# Reshaping a minibinder against an ascorbate-specific EIIA protein

The surface covered by the binder combined helices and loops, with hydrophobic side chains lying among charged groups and exposed backbone. It belonged to the ascorbate-specific PTS system EIIA component from Lactobacillaceae.

Target sequence: MSDTLEITPQEIQLNATASNWEDAIKVASKPLVDSNRITDAYVNNMIESVKKLGPYIVIAPGLALGHARPSEAVKETSFAITTFQNGIKFGNKDNDPVDLVVILASTSDTAHLSLLQKIVTFLNDSKNLDTLRGATTHADAVLIANKINGGNQHESS

The starting minibinder, 66 residues long: SAYEELAYEIFKKIGLEKFVDEKDPVKLYKKIKEKMREVGFDEVKVLMFVQGHADYIIEEVEKLRQ

Predicted complex (target, then binder):
């Protein structure tokens, strides 16, 4: 299988709801679980990582990057984006509540670093965050997917 | 590995041992990020390091507390 770092609208969920941070990770993971790119074991690995290490995954106001170490629980390097209607407390005093969760899954350390760099670079641009948080429609999801996929191309233009 | 070598180099540059008294993991990561910015790492590298090495950070701090 290719380790392509692209996203489609099917991996973008807008205005979801979750009851707590564990549920938020499960909800955010659903597109990748349903498409067999990751397993429930990987979802549990992400949740256990937060329990063990604290909410280091909440990297900026309202933004969490759900990920765990590459393992056989990941079938294909992939990522998914979920915005939430409500704020979710992960336990990070500086950055809670969270309304945007990006799930990162990687089959190797090299793929993990590449994916992490792509996503951190994209989200470090406040215009991109504003676009995600303002998105409500499938057409918005298509635009977001194109921007993420095209943003990786800017180095070649 | 190159990843372990990167962690070790950054721990050395920031003086990881000076943070061993911080027992709240979230505050520990914040102090590490602030120190990385002070010594000249750009924001993308700061975030990538903590996201990719949180377990190494905790494990090493716990060892240094011994």

All structures and binding outcomes here were computed, not measured.

At the start, the binder's helix 3 lay against the target's L53, P55 and Y56, while helix 4 reached the target's I59, R69, L116 and V120. Each trial made several swaps in the current lead, the best design so far.

## Trial 1: Y29L, M48T, Y56D

When Y29L, M48T and Y56D were introduced, the predicted complex was tighter. The binder's Y56 had only grazed target R69, whereas aspartate formed a salt bridge with it, a plausible source of the gain. Binder L29 still met target Y56 but lacked tyrosine's hydrogen bond to the target backbone, and T48 kept target Q117 while releasing L116. All three swaps were carried forward.

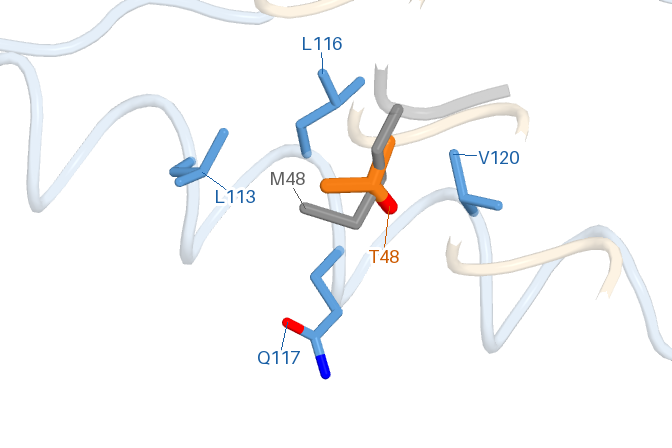
M48T near target L116 and Q117, with the old side chain gray, the new one orange and target residues blue. Each close-up shows one of several predicted models, with close polar atoms joined by dashes; the discussion ignores those that don't recur across predictions.

## Trial 2: T48S, D56N, I58M

The bottom line on T48S, D56N and I58M was much poorer predicted binding. Binder S48 and M58 preserved their predecessors' contacts. Neutral N56 traded the salt bridge for hydrogen bonds to target R69 and D109, so charge at that position may have mattered, even though binder E59 now paired with the arginine.

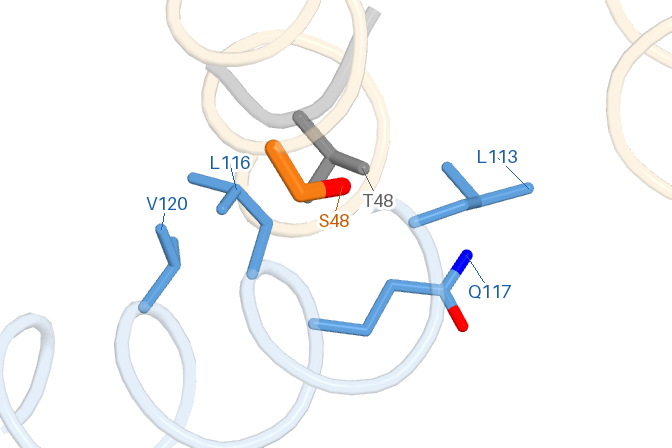
T48S near target L116 and Q117.

## Trial 3: V44Q, Q51I, D56N

Relative to the current lead, V44Q, Q51I and D56N made a far poorer predicted binder. Binder Q51 had hydrogen-bonded to the backbone of target Y56; isoleucine offered only packing, against target I59 and L65. Binder Q44 left target V120 to hydrogen-bond with T121, and D56N again removed a salt bridge.

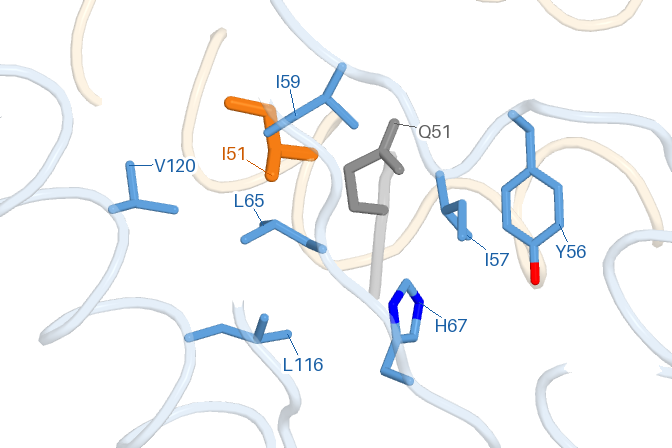
Q51I among target Y56, I59 and L65.

## Trial 4: K30Q, T48W, Q51N

Modelled binding after K30Q, T48W and Q51N was weaker. The binder shifted, its bulky W48 lying against target D109, H112 and L113. Its N51 made only glancing contacts, and Q30 lost lysine's salt bridge to target D94.

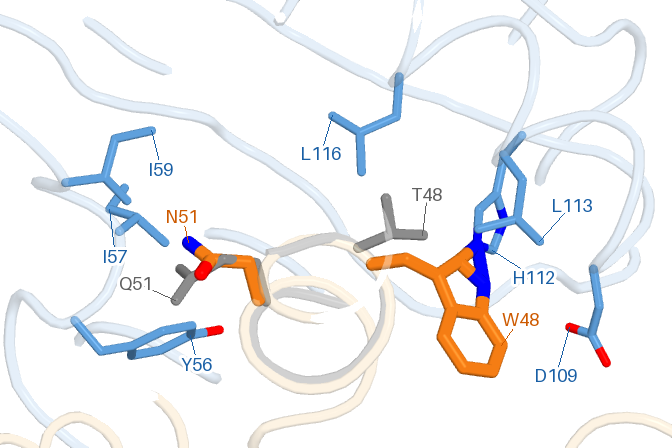
T48W and Q51N near target Y56, H112 and L113, with the old binder laid onto the new pose.

## Trial 5: P25A, Q51V, H53V

The set P25A, Q51V and H53V was predicted to underperform the current lead badly. Binder A25 still touched target L53, but V53 let go of target L113. Binder V51 found hydrophobic partners, yet its side chain could not replace glutamine's hydrogen bond, a likely cost.

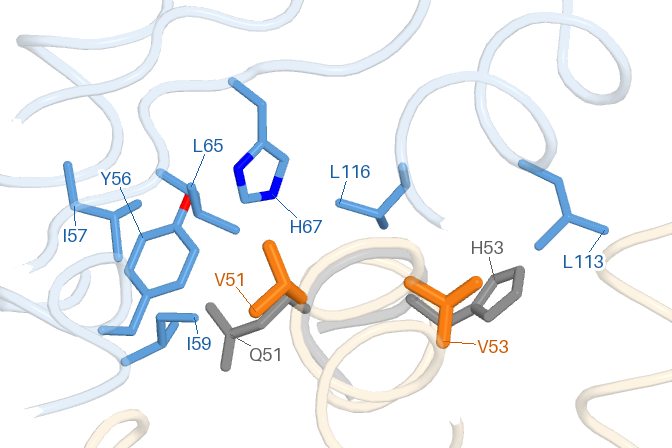
Q51V and H53V near target I59, L65 and L113.

## Trial 6: V26A, Q51V, D56E

The V26A, Q51V and D56E variant was compared with the current lead, and its computed binding was far worse. Binder A26 gained a backbone hydrogen bond to target L53 but gave up packing across target G54, P55 and Y56. Glutamine's side-chain bond disappeared again, and binder E56, though still acidic, scarcely reached target R69.

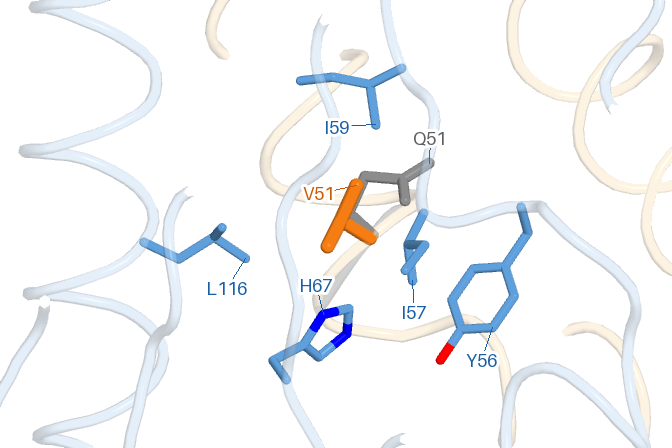
Q51V near target Y56, H67 and L116.

## Trial 7: L47K, D55N, D56E

When L47K, D55N and D56E went in, the modelled complex was weaker. Binder L47 had spanned target I59 and V120; lysine kept only the latter and brought charge to a greasy patch. Binder N55 rested against target R69, but D56E forfeited the salt bridge there.

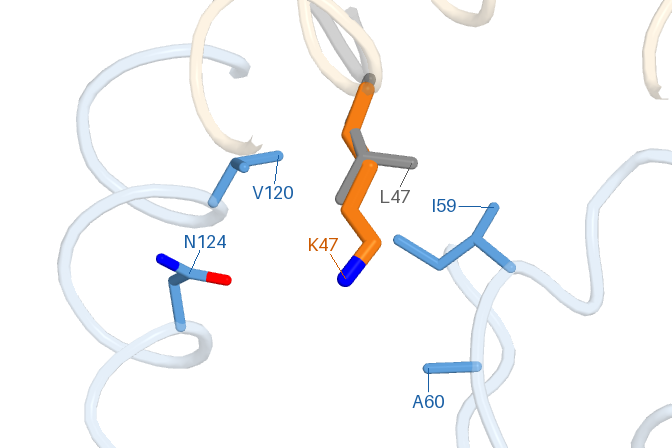
L47K beside target I59 and V120.

## Trial 8: P25D, L47S, G52A

For P25D, L47S and G52A, the verdict was much poorer predicted binding. The binder could not be placed reliably, leaving its new contacts unknown. Its P25 had touched target L53, and its L47 target I59 and V120, so polar replacements may have suited those hydrophobic partners poorly.

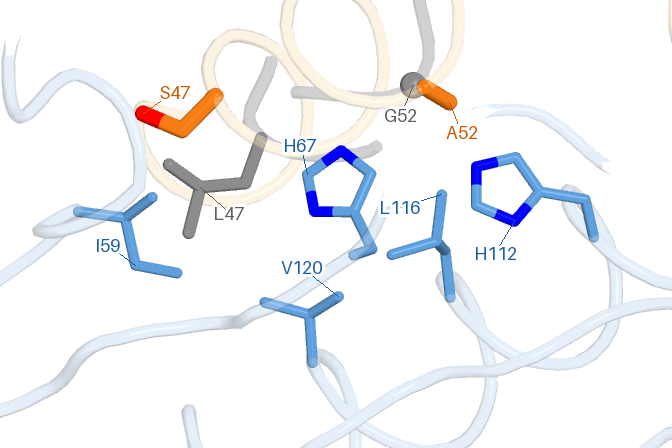
G52A and L47S with target I59, H112, L116 and V120.

## Trial 9: K30E, V44H, H53K

Against the current lead, K30E, V44H and H53K gave a far poorer binder in the prediction. No trustworthy arrangement emerged. The original side chains had met target D94, V120 and L113 respectively, and reversing the charge opposite that aspartate could have turned attraction into repulsion.

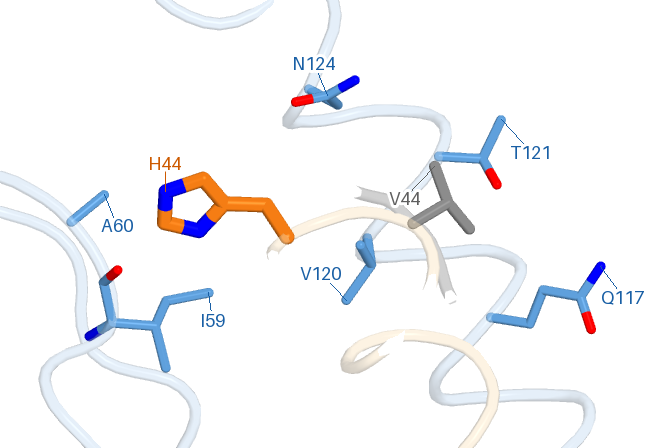
V44H near target V120 and T121, with the variant laid onto the earlier design's pose.

## Trial 10: V26L, V44F, A54T

Binding after V26L, V44F and A54T was expected to be weaker. Binder F44 spread over target Q117, V120 and T121, while binder L26 and T54 both stayed on target Y56. Packing against target G54, D94 and L113 was lost, but the contacts offered no clear explanation.

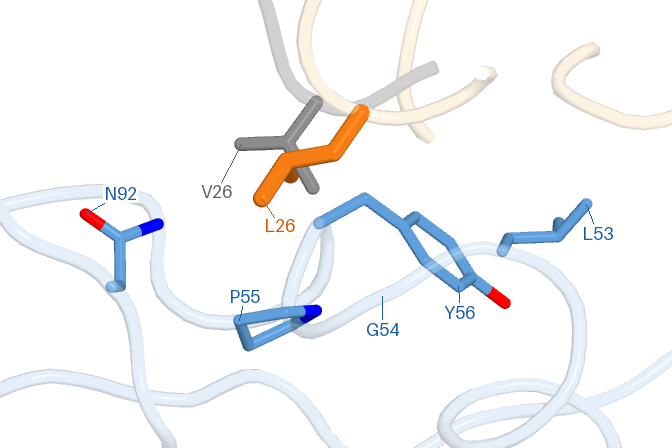
V26L beside target L53, P55 and Y56.

## Trial 11: L29D, L47T, T48V

Together, L29D, L47T and T48V fell short of the current lead in predicted binding. Binder T47 retained target I59 and V120, and binder V48 met target L116 and V120. However, the binder's D29 only brushed target Y56, and its P25 and V26 lost contacts too, suggesting that helix 3 had loosened.

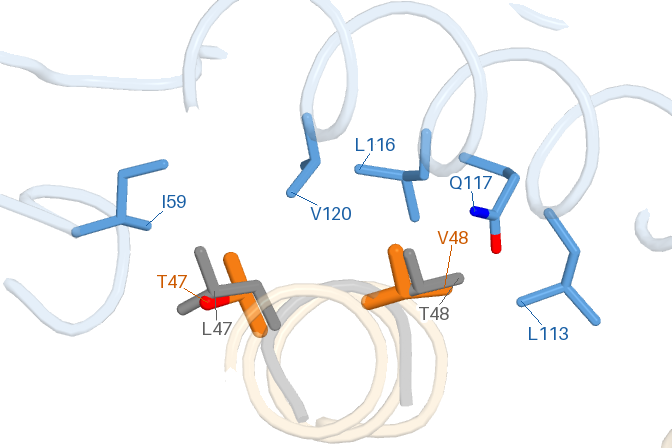
T48V and L47T near target I59, L116 and V120.

## Trial 12: E43Q, V44A, D56E

The E43Q, V44A and D56E variant was judged far worse than the current lead in modelled binding. All three positions lost contact: binder Q43 hardly met target N124, the small A44 only skimmed target V120, and E56 had no stable partner. Glutamate's extra length apparently fitted less well than aspartate.

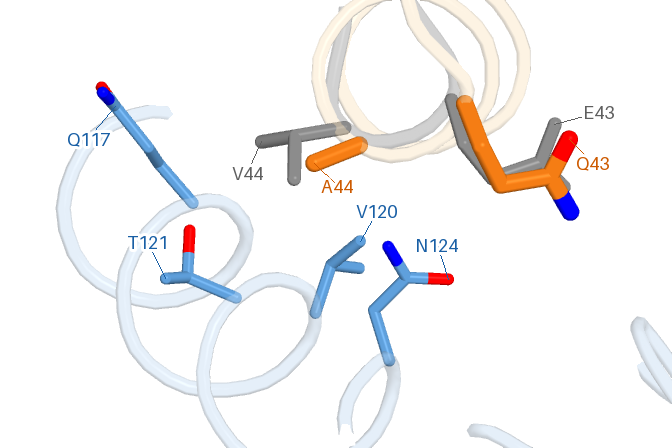
V44A and E43Q near target V120 and N124.

## Trial 13: K33A, T48F, D56Y

With K33A, T48F and D56Y introduced, the predicted complex was weaker. Binder K33 had little contact to lose. Binder F48 reached target D109, H112, L113 and L116, much as tryptophan had, but this broader packing seemingly did not offset the losses, including the salt bridge to target R69.

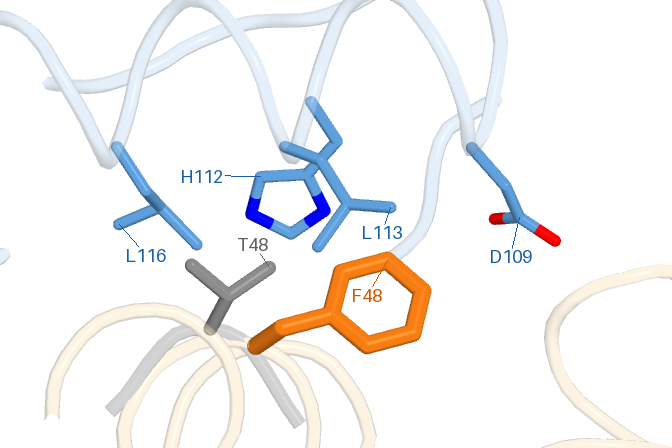
T48F near target H112 and L113, with the old binder laid onto the new pose.

## Trial 14: P25H, Q51V, I58R

The upshot of P25H, Q51V and I58R was much poorer computed binding. Binder H25 added contact with target Y56, but R58 abandoned target L53. Binder V51 once more exchanged a hydrogen bond to the target backbone for nonpolar packing, probably a poor trade.

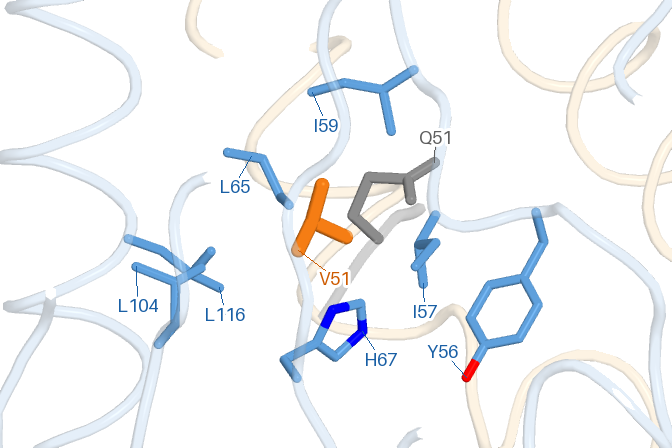
Q51V among target I59, L65, H67 and L116.

## Trial 15: K30S, E43P, Q51N

Relative to the current lead, K30S, E43P and Q51N made a better predicted binder. Binder S30 and P43 gave up target D94 and N124, and the binder settled differently. Its shorter N51 hydrogen-bonded to the backbone of target L65 instead of Y56. Its V44 and L47 both left target V120, the former for L116 and Q117, the latter for L65.

Q51N had also appeared in the weaker variant of trial 4, so its value probably depended on the accompanying swaps. All three were carried forward.

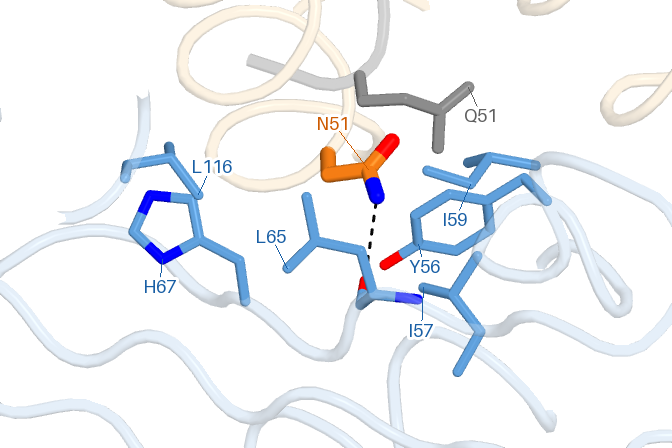
Q51N near target Y56, L65 and H67.

## Trial 16: V26I, V44T, L47A

Predicted binding after V26I, V44T and L47A was far weaker, with no dependable placement. In the current lead, binder L47 lay against target I59 and L65, and binder V44 against target L116 and Q117. Shrinking one and making the other polar may have undermined that packing.

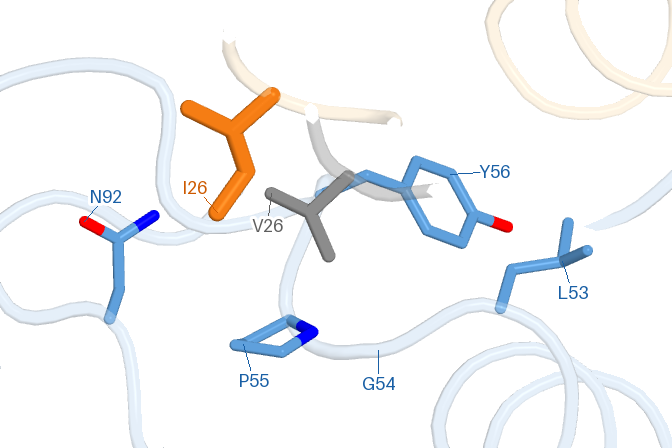
V26I with target G54, P55 and Y56.

## Trial 17: L47W, G52D, A54Y

The set L47W, G52D and A54Y trailed the current lead by a wide predicted margin. Its position on the target was uncertain. Binder G52 had approached target R69 closely enough for a backbone-to-backbone hydrogen bond, so three larger residues plausibly crowded the interface.

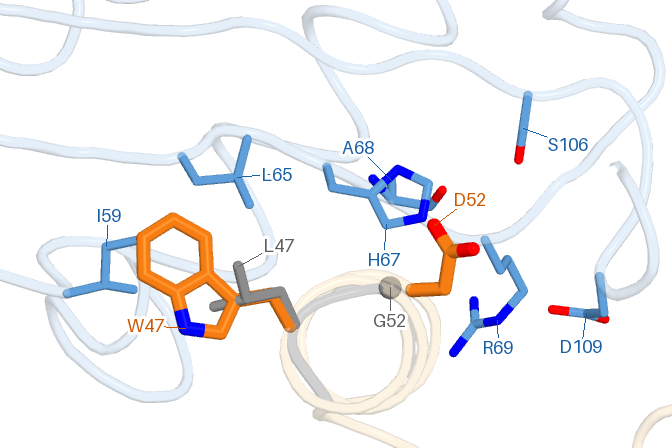
L47W and G52D near target I59, L65 and R69, with the variant laid onto the earlier design's pose.

## Trial 18: V26R, L29D, L47F

The V26R, L29D and L47F variant was weighed against the current lead, and its computed binding was far worse. Again no reliable complex emerged. Binder V26 and L29 had both covered target Y56, and charged replacements probably suited that ring poorly, although the bulkier F47 could also have contributed.

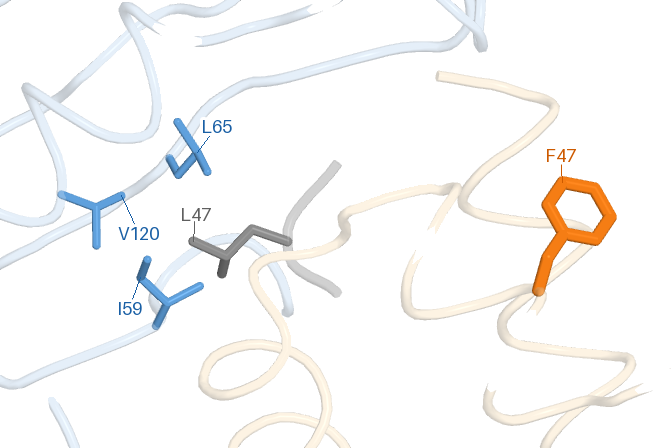
L47F near target I59 and L65, with the variant laid onto the earlier design's pose.

## The final design: Y29L, K30S, E43P, M48T, Q51N, Y56D

The best design came from trial 15, included the swaps of trial 1, and was predicted to bind far better than the start, with a confidently modelled interface.

Final sequence: SAYEELAYEIFKKIGLEKFVDEKDPVKLLSKIKEKMREVGFDPVKVLTFVNGHADDIIEEVEKLRQ

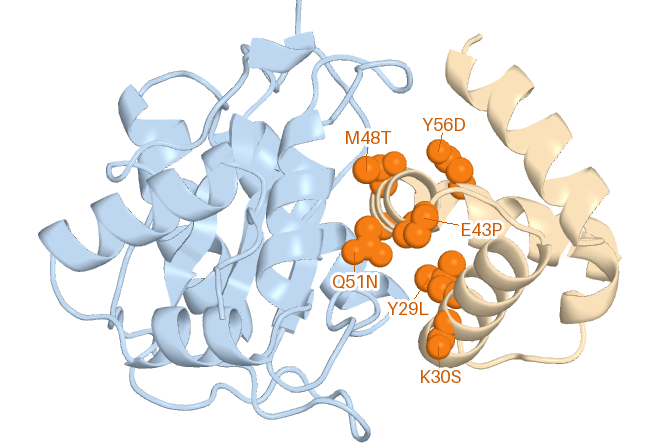
The final complex, with the target pale blue, the binder pale orange and side chains that differ from the start as orange spheres.

## What this target wanted

Because swaps always came in groups, each positional preference remained an inference. The predictions favored modest hydrophobic side chains: binder P25 and I58 on target L53, binder V26, L29 and A54 around target Y56, binder V44 on target L116 and Q117, and binder L47 on target I59 and L65.

On helix 4, they also favored compact T48, an amide at 51 able to reach the target backbone, and glycine at 52. Binder H53 hydrogen-bonded to target D109, while aspartates at binder positions 55 and 56 paired with target R69.

The predictions disfavored binders with charge at 26, 29 or 47, aromatic bulk at 48, a hydrophobic residue at 51, or any tested replacement for aspartate at 56, even glutamate.